# Fitting a nanobody to a RelE/ParE family toxin

The target was a bacterial toxin of the RelE/ParE family, from a type II toxin-antitoxin system.

Target sequence: MKPVHFVGSSREDLRELPESVQETSGFQLFKVQQGKEPDDWKPMPTVGAGVQEIRVREASGAYRVFYVAKFQEAVYVLHVFEKRSQKTA

Starting nanobody (VHH): QVQLVESGGRLVQTGGSLRLSCAASGDISDVFFMGWFRQAPGKEREFVAAISMRSGTTYYADSVAGRFTISRDNAKNTVALQMNSLKPEDTAIYYCAAATWLSKNPFRIYWGQGTQVTVSS

This is the structural model for those sequences.
Amino acid sequence: MKPVHFVGSSREDLRELPESVQETSGFQLFKVQQGKEPDDWKPMPTVGAGVQEIRVREASGAYRVFYVAKFQEAVYVLHVFEKRSQKTA
Amino acid sequence: QVQLVESGGRLVQTGGSLRLSCAASGDISDVFFMGWFRQAPGKEREFVAAISMRSGTTYYADSVAGRFTISRDNAKNTVALQMNSLKPEDTAIYYCAAATWLSKNPFRIYWGQGTQVTVSS
């Protein structure tokens, strides 16, 4: 089973999110380590070849984990963030 | 290190029920999830169920959802898998697993020895 490697600030970004988001994201990455798809994901070809996004939605917000799993040595987590509305009411 | 000991696997009839148990010992402070995987002859090991040791949130494979229930006892560091409405397709070696956080390799998994579940028609 491939390890998970966090690139750039992605590990610290994940650790700053609510613990429930960390747990959900961790479980989805665990599925990816098994060669399975996350429960809610989509490809992100505009970000890069083989880049995919895990989508986590909770009462606290909507969150995204960008990753690449095509490499045999590891799953790489590239970016972690909360998706926020930019519109002013 | 984490040691896992499974129990409860046996032969049961289709439609029957069975409860598996797994006890964790050793350096368990970093265990984040505990759960169950299974492996049928000639197939890859597949996820069955998991539970967060912090929150109690549960996760199930689609093939077992509604039939299996995972539970935990944090005081004893054990998890149990209640398996109802068993089918011949559930025949497999069931492995307990524990997943930890580590700074260099955050999703390390420890495995038990496995317990055989056989569902006859």

The site on the toxin combined a helical face, including Glu23, Gly26, Phe27 and Phe30, with a nearby strand running from Val4 to Phe6. Residues are numbered sequentially along each chain, not by an antibody scheme.

All structures and changes in binding were computed, and none was checked by experiment. Each mutant was built on and compared with the best design so far, called the template.

## 1. F33H/A99Q

F33H/A99Q was predicted to bind better than the starting nanobody. In CDR1, His33 kept the phenylalanine's packing against target Glu23 and Phe27. In CDR3, Ala99 had made no steady contact, whereas the longer, polar Gln99 hydrogen-bonded to the backbone of target Gly26 and lay against Phe30. That added reach may explain the gain, though neither mutation was tested alone. This became the template.

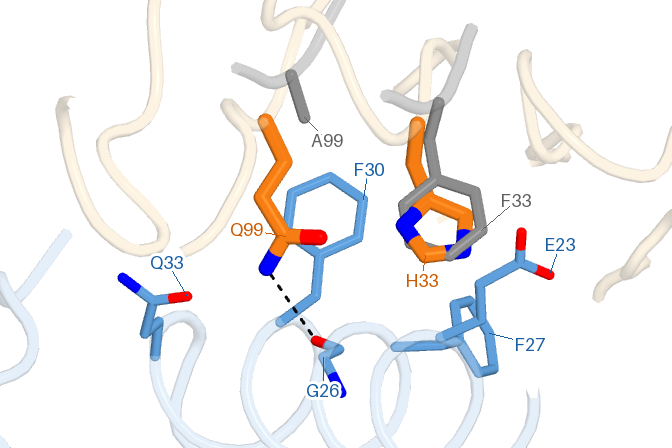
F33H/A99Q near target Glu23, Gly26, Phe27, Phe30 and Gln33, with old side chains gray, new ones orange and target residues blue. In every panel, a dashed line is a polar contact in that particular model; a bond that most other predictions lack is treated as absent in the text.

## 2. R54K/Q99N

Predicted affinity for R54K/Q99N fell sharply, and no reliable pose emerged. In the template, CDR2's Arg54 formed a salt bridge with target Glu19, and Gln99 reached target Gly26. Both replacements kept the general chemistry but were shorter, so lost reach is one possible cause.

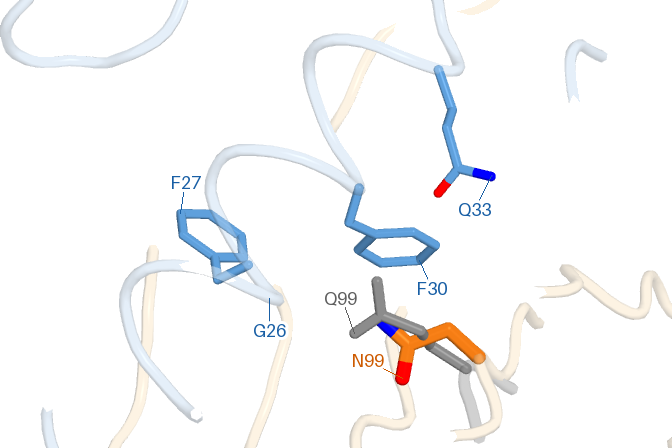
Q99N beside target Gly26, Phe27, Phe30 and Gln33.

## 3. Q99L/L102I

With Q99L/L102I in place, modelled binding was far worse, and the nanobody could not be placed with confidence. Leucine at 99 has no amide to bond with target Gly26. Leu102 had rested on target Phe6, Arg11 and Arg15, and isoleucine's branch near the backbone may have suited that spot less well.

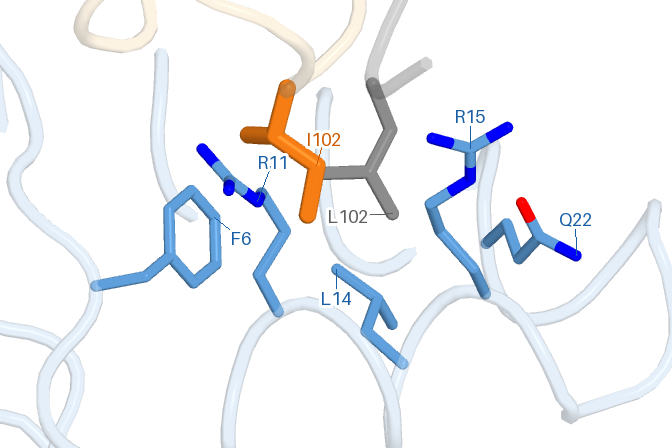
L102I among target Phe6, Arg11, Leu14, Arg15 and Gln22.

## 4. Y59F/L102E/K104D

Spanning CDR2 and CDR3, Y59F/L102E/K104D weakened predicted binding. Phe59 still packed on target Phe27, and position 104 only grazed target Arg11, as before. Glu102, however, lost the leucine's packing and its backbone hydrogen bond to target Arg11, making it the likeliest cause.

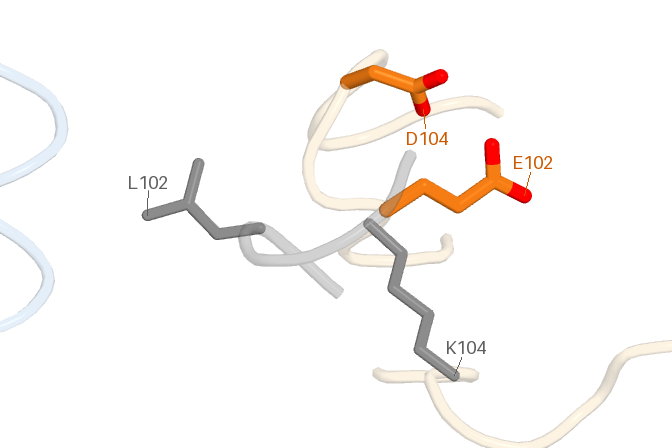
L102E/K104D, with the old binder laid onto the new pose and no target residue close enough to draw.

## 5. F32Y/F107L

F32Y/F107L was predicted to be on par with the template. In CDR1, Tyr32 traded packing on target Gln22 for a hydrogen bond to the Glu23 backbone. In CDR3, the smaller Leu107 gave up contacts with target Leu14, Gly26, Leu29 and Gln33, but stayed on Val4 and Phe6 and paired its backbone with Val4. Gains and losses apparently balanced, and the template was kept.

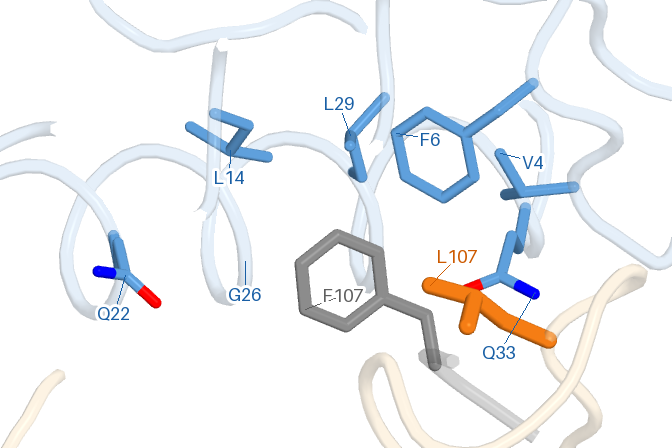
F107L with target Val4, Phe6, Leu14, Gln22, Gly26, Leu29 and Gln33.

## 6. S52K/A97Y

Predicted affinity for S52K/A97Y dropped steeply, leaving no dependable pose. Ser52 in CDR2 had hydrogen-bonded to target Glu23, while Ala97 at the base of CDR3 just brushed target Phe30. Lysine might seem a good partner for glutamate, but either large side chain could have crowded the helix.

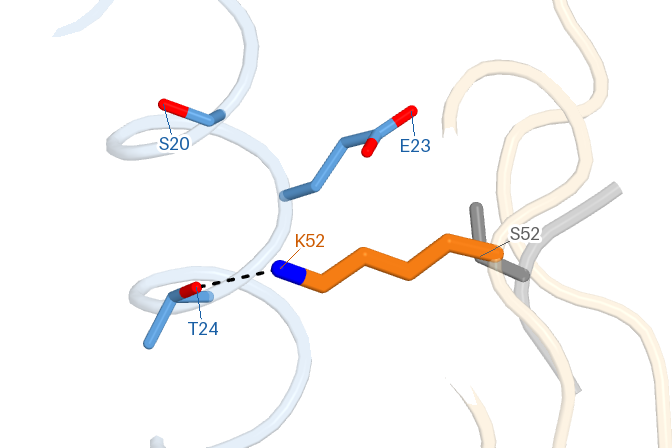
S52K near target Ser20, Glu23 and Thr24.

## 7. N105T/F107L/I109V

With N105T/F107L/I109V in place, the target was engaged far better in the prediction. Asn105 had lacked a steady partner, but Thr105 packed on target Phe6 and Arg11. Leu107 again paired with the backbone of target Val4, this time retaining the backbone hydrogen bond to target Gln33. Val109 preserved isoleucine's contacts with target Met1, Phe30 and Gln33.

The smaller side chains may have let CDR3 settle along the target strand, although the credit cannot be divided among them. All three entered the template.

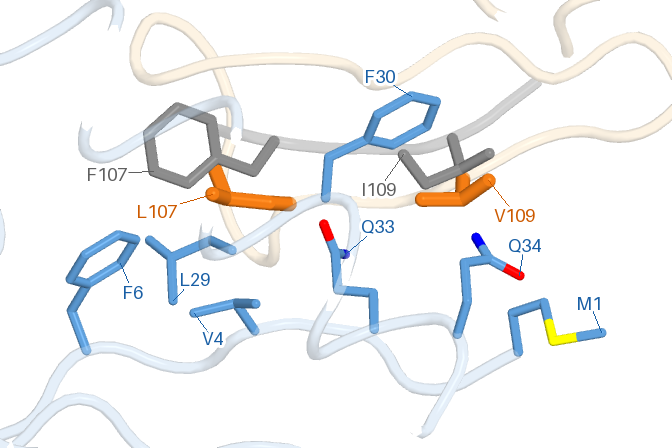
F107L/I109V against target Met1, Val4, Phe6, Leu29, Phe30, Gln33 and Gln34.

## 8. Q99G/V109H

The CDR3 pair Q99G/V109H greatly weakened predicted binding. Gln99 had hydrogen-bonded to target Gly26 and Gln33, and both it and Val109 had packed on target Phe30. Neither replacement made steady contact, and binder His33 also slipped off Gly26 and Phe30. The mutant seemed to have lost its hold on the helix.

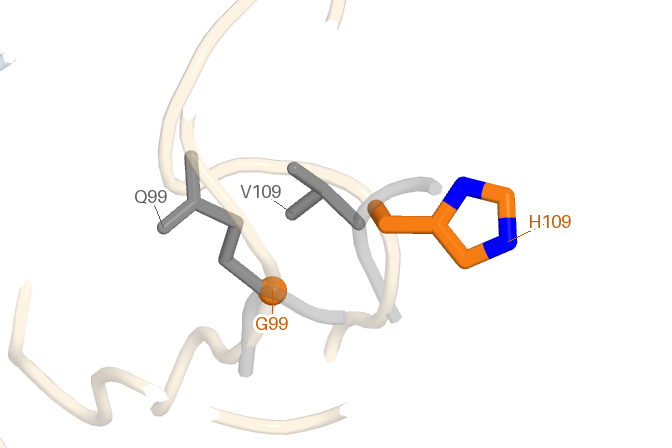
V109H/Q99G, with the old binder laid onto the new pose and no target residue near enough to show.

## 9. A50K/S55Y

A50K/S55Y was predicted to be a far poorer binder, with no trustworthy pose. In CDR2, Ala50 had sat against target Phe27 and Phe30, probably a tight, oily spot for a long charged chain. Ser55 had hydrogen-bonded to target Glu23.

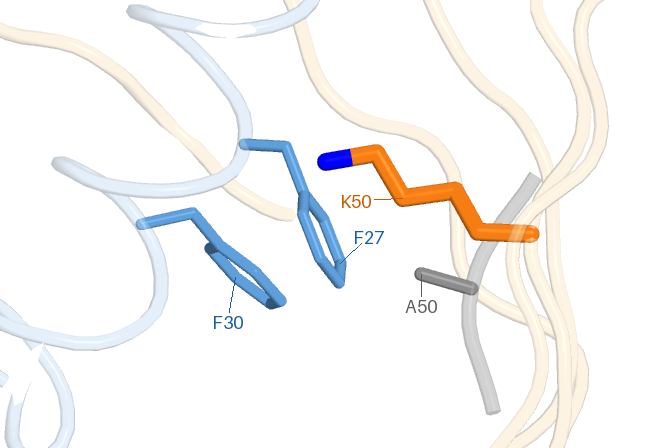
A50K facing target Phe27 and Phe30.

## 10. A50T/S55Y

Predicted affinity for A50T/S55Y also fell a long way. Thr50 still touched target Phe27 and Phe30. Tyr55 exchanged the hydrogen bond to target Glu23 for one to Glu19 and packed on both, while framework Arg45 lost its backbone bond to target Lys36. These contacts do not readily explain so large a drop.

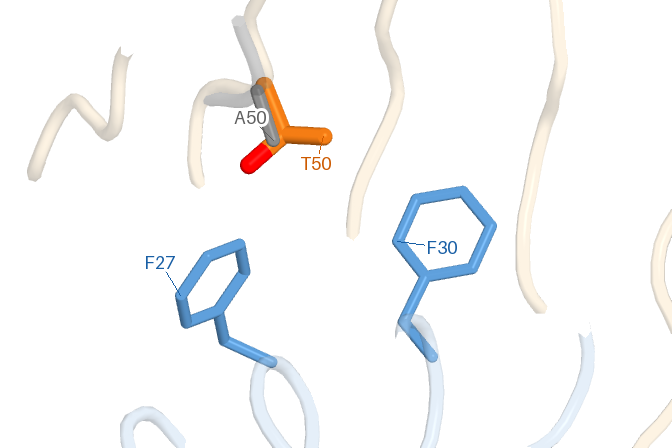
A50T next to target Phe27 and Phe30.

## 11. T105L/L107F

With T105L/L107F in place, modelled binding was much worse. Leu105 kept target Arg11 but lost Phe6. The restored Phe107 still paired with target Val4 but lacked the backbone bond to Gln33, and binder Trp101 let go of target Gln22 and Leu29. Extra bulk may have unsettled the loop.

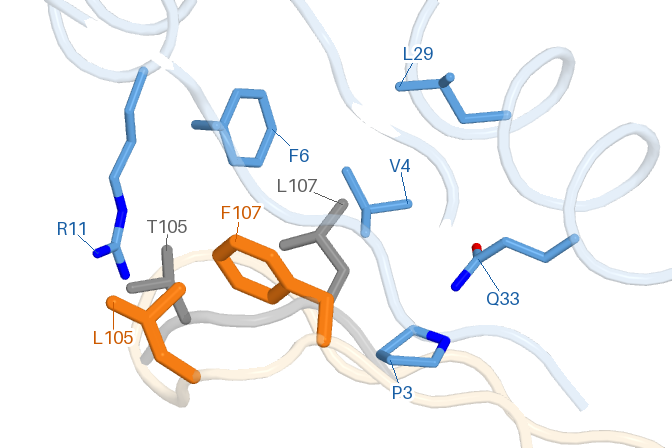
L107F/T105L with target Pro3, Val4, Phe6, Arg11, Leu29 and Gln33.

## 12. Y59R/A98S/L107N

Across CDR2 and CDR3, Y59R/A98S/L107N sharply weakened predicted binding. Arg59 stayed on target Phe27 and added a hydrogen bond to Thr24, while position 98 remained marginal. Asn107 kept the backbone pairing with target Val4 but lost Phe6 and Gln33, and binder Thr105 came away from target Phe6 and Arg11. A polar amide was probably a poor substitute for leucine on this hydrophobic patch.

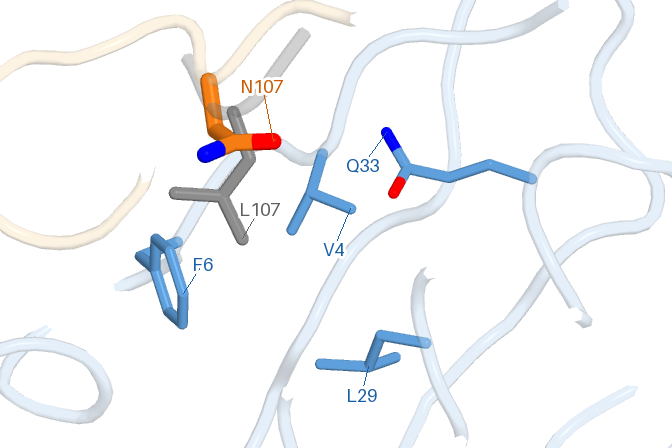
L107N near target Val4, Phe6, Leu29 and Gln33.

## 13. K104D/P106T

K104D/P106T was predicted to bind better than the template. Lys104 had made no steady contact, whereas Asp104 formed a salt bridge with target Arg15 and a backbone hydrogen bond to Arg11. Pro106 had packed on target Pro3 and His5, and Thr106 kept His5 while adding a hydrogen bond to it.

An acid suits this arginine-rich patch, yet K104D had made no such bridge in mutant 4, so its value probably depended on the surrounding loop. Both mutations were carried forward.

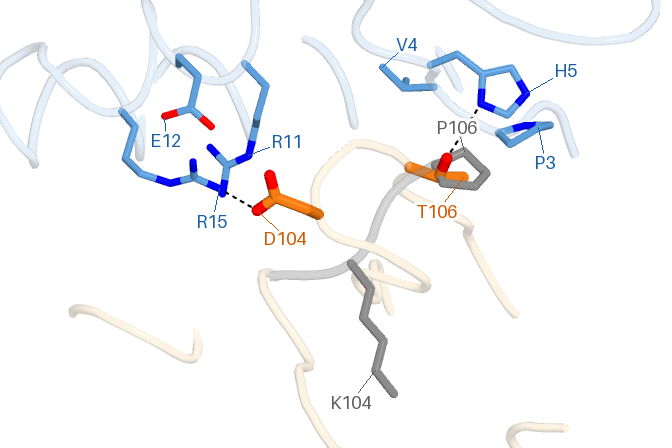
P106T/K104D with target Pro3, Val4, His5, Arg11, Glu12 and Arg15.

## 14. Y59D/T106L/L107K

Predicted affinity for Y59D/T106L/L107K plunged, and no convincing pose was found. Charges replaced Tyr59 and Leu107, which had packed on target Phe27 and Phe6 respectively, and Leu106 lacked the hydroxyl that could bond to target His5. Any of these might have been costly.

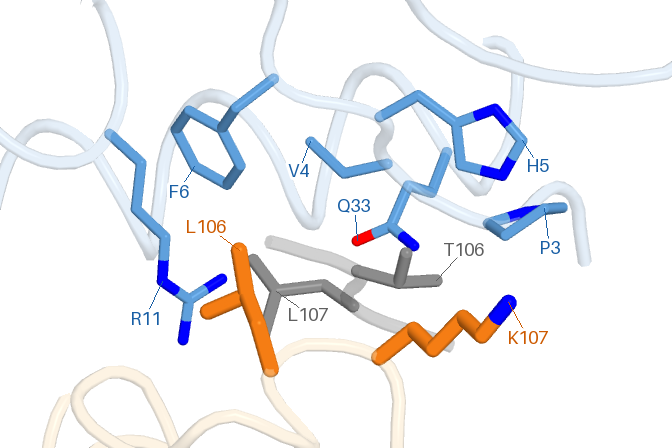
L107K/T106L beside target Pro3, Val4, His5, Phe6, Arg11 and Gln33.

## 15. F32A/R108E

With F32A/R108E in place, the target was engaged about as well as before in the prediction. Ala32 lost the phenylalanine's packing on target Glu23 and Gly26, while binder His33 picked up packing on Glu23. Position 108 only skimmed the target with either charge. Neither original side chain appeared essential, but the template stayed unchanged.

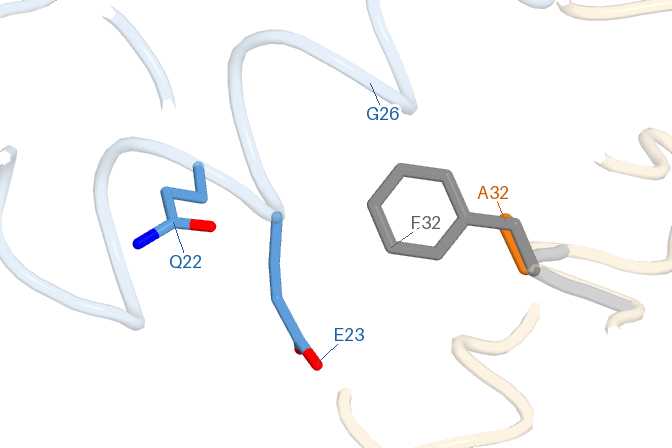
F32A near target Gln22, Glu23 and Gly26.

## 16. H33Y/A97V/V109T

In CDR1 and CDR3, H33Y/A97V/V109T greatly weakened predicted binding. The pose shifted, and all three positions lost their packing on target Phe30. Tyr33 added a hydrogen bond to the backbone of target Phe27, but framework Glu44 and Arg45 both released target Lys36. The close fit around Phe30 probably tolerated these changes in size and polarity poorly.

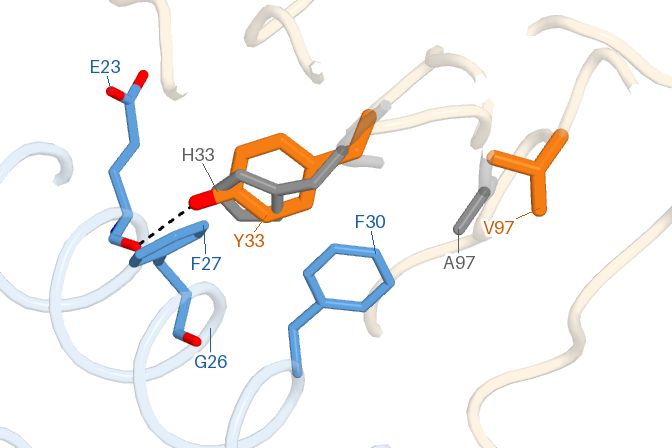
H33Y/A97V against target Glu23, Gly26, Phe27 and Phe30.

## 17. F32I/G35K/L107I

F32I/G35K/L107I was predicted to be a much poorer binder. Ile32 hardly reached the helix, and Lys35 pressed on target Phe30, which glycine had only grazed. In the shifted pose, Ile107 packed on target Val4 and Phe6 but lost leucine's backbone bonds to Val4 and Gln33. Either crowding at 35 or altered branching at 107 could have displaced the nanobody.

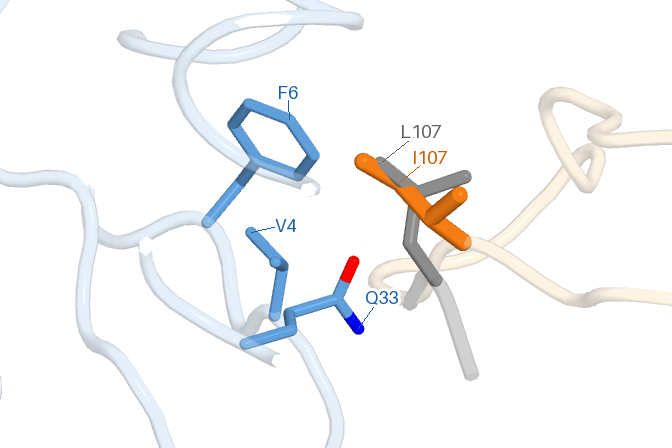
L107I with target Val4, Phe6 and Gln33.

## 18. T106S/L107Y

Predicted affinity for T106S/L107Y went down steeply. Ser106 touched target His5 but no longer hydrogen-bonded to it. Tyr107 reached further, to target Gly26 and Leu29, yet lost the backbone bond to Gln33. Binder Asp104 also lost its salt bridge with target Arg15, suggesting that the broader packing came at the expense of the loop's fit.

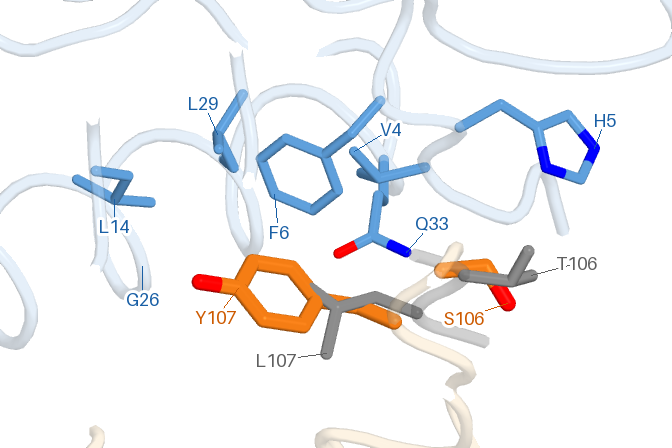
L107Y/T106S among target Val4, His5, Phe6, Leu14, Gly26, Leu29 and Gln33.

## The best design

Mutant 13 was the best overall, carrying F33H/A99Q/K104D/N105T/P106T/F107L/I109V. It had a confidently modelled interface and was predicted to bind far better than the starting nanobody.

Final sequence: QVQLVESGGRLVQTGGSLRLSCAASGDISDVFHMGWFRQAPGKEREFVAAISMRSGTTYYADSVAGRFTISRDNAKNTVALQMNSLKPEDTAIYYCAAQTWLSDTTLRVYWGQGTQVTVSS

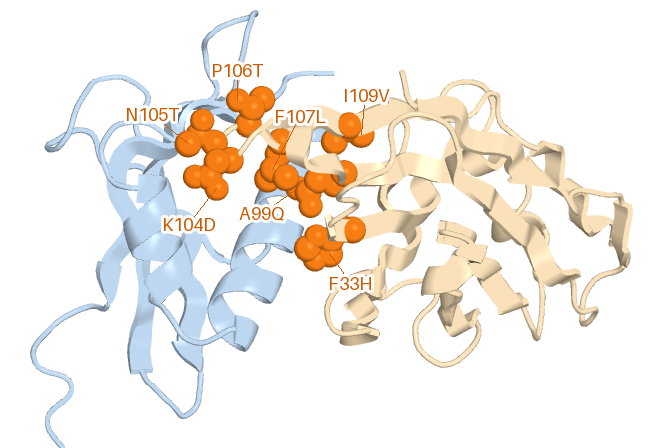
The final complex, with the target pale blue, the binder pale orange and side chains that differ from the start shown as orange spheres.

## What this target wants

On the helix, the predictions favored a close fit around target Phe27 and Phe30. Binder His33, small Ala50 and Ala97, and hydrophobic Val109 supplied it, with aromatic Phe37, Phe47 and Tyr59 alongside. Gln99 had the length and polarity to bond with target Gly26 and Gln33, while small serines at 52 and 55 sat beside target Glu23.

Along the strand, the predictions favored compact threonines at binder positions 105 and 106 and leucine at 107, allowing backbone pairing with target Val4 and Phe6 and a hydrogen bond to His5. Asp104 complemented target Arg15, and framework Glu44 met target Lys36. Binder positions 32 and 108 looked more forgiving.

The predictions disfavored mutants that added bulk at binder positions 35, 50, 52, 55 or 97, replaced Gln99 or Leu102, or put polar or charged groups on the hydrophobic patches. Once the loop held Thr105 and Leu107, every mutant that replaced that leucine fared far worse. Because mutations always came in groups, these preferences are inferences, but they favor a snug CDR3 with its backbone bonds intact over simply adding larger side chains.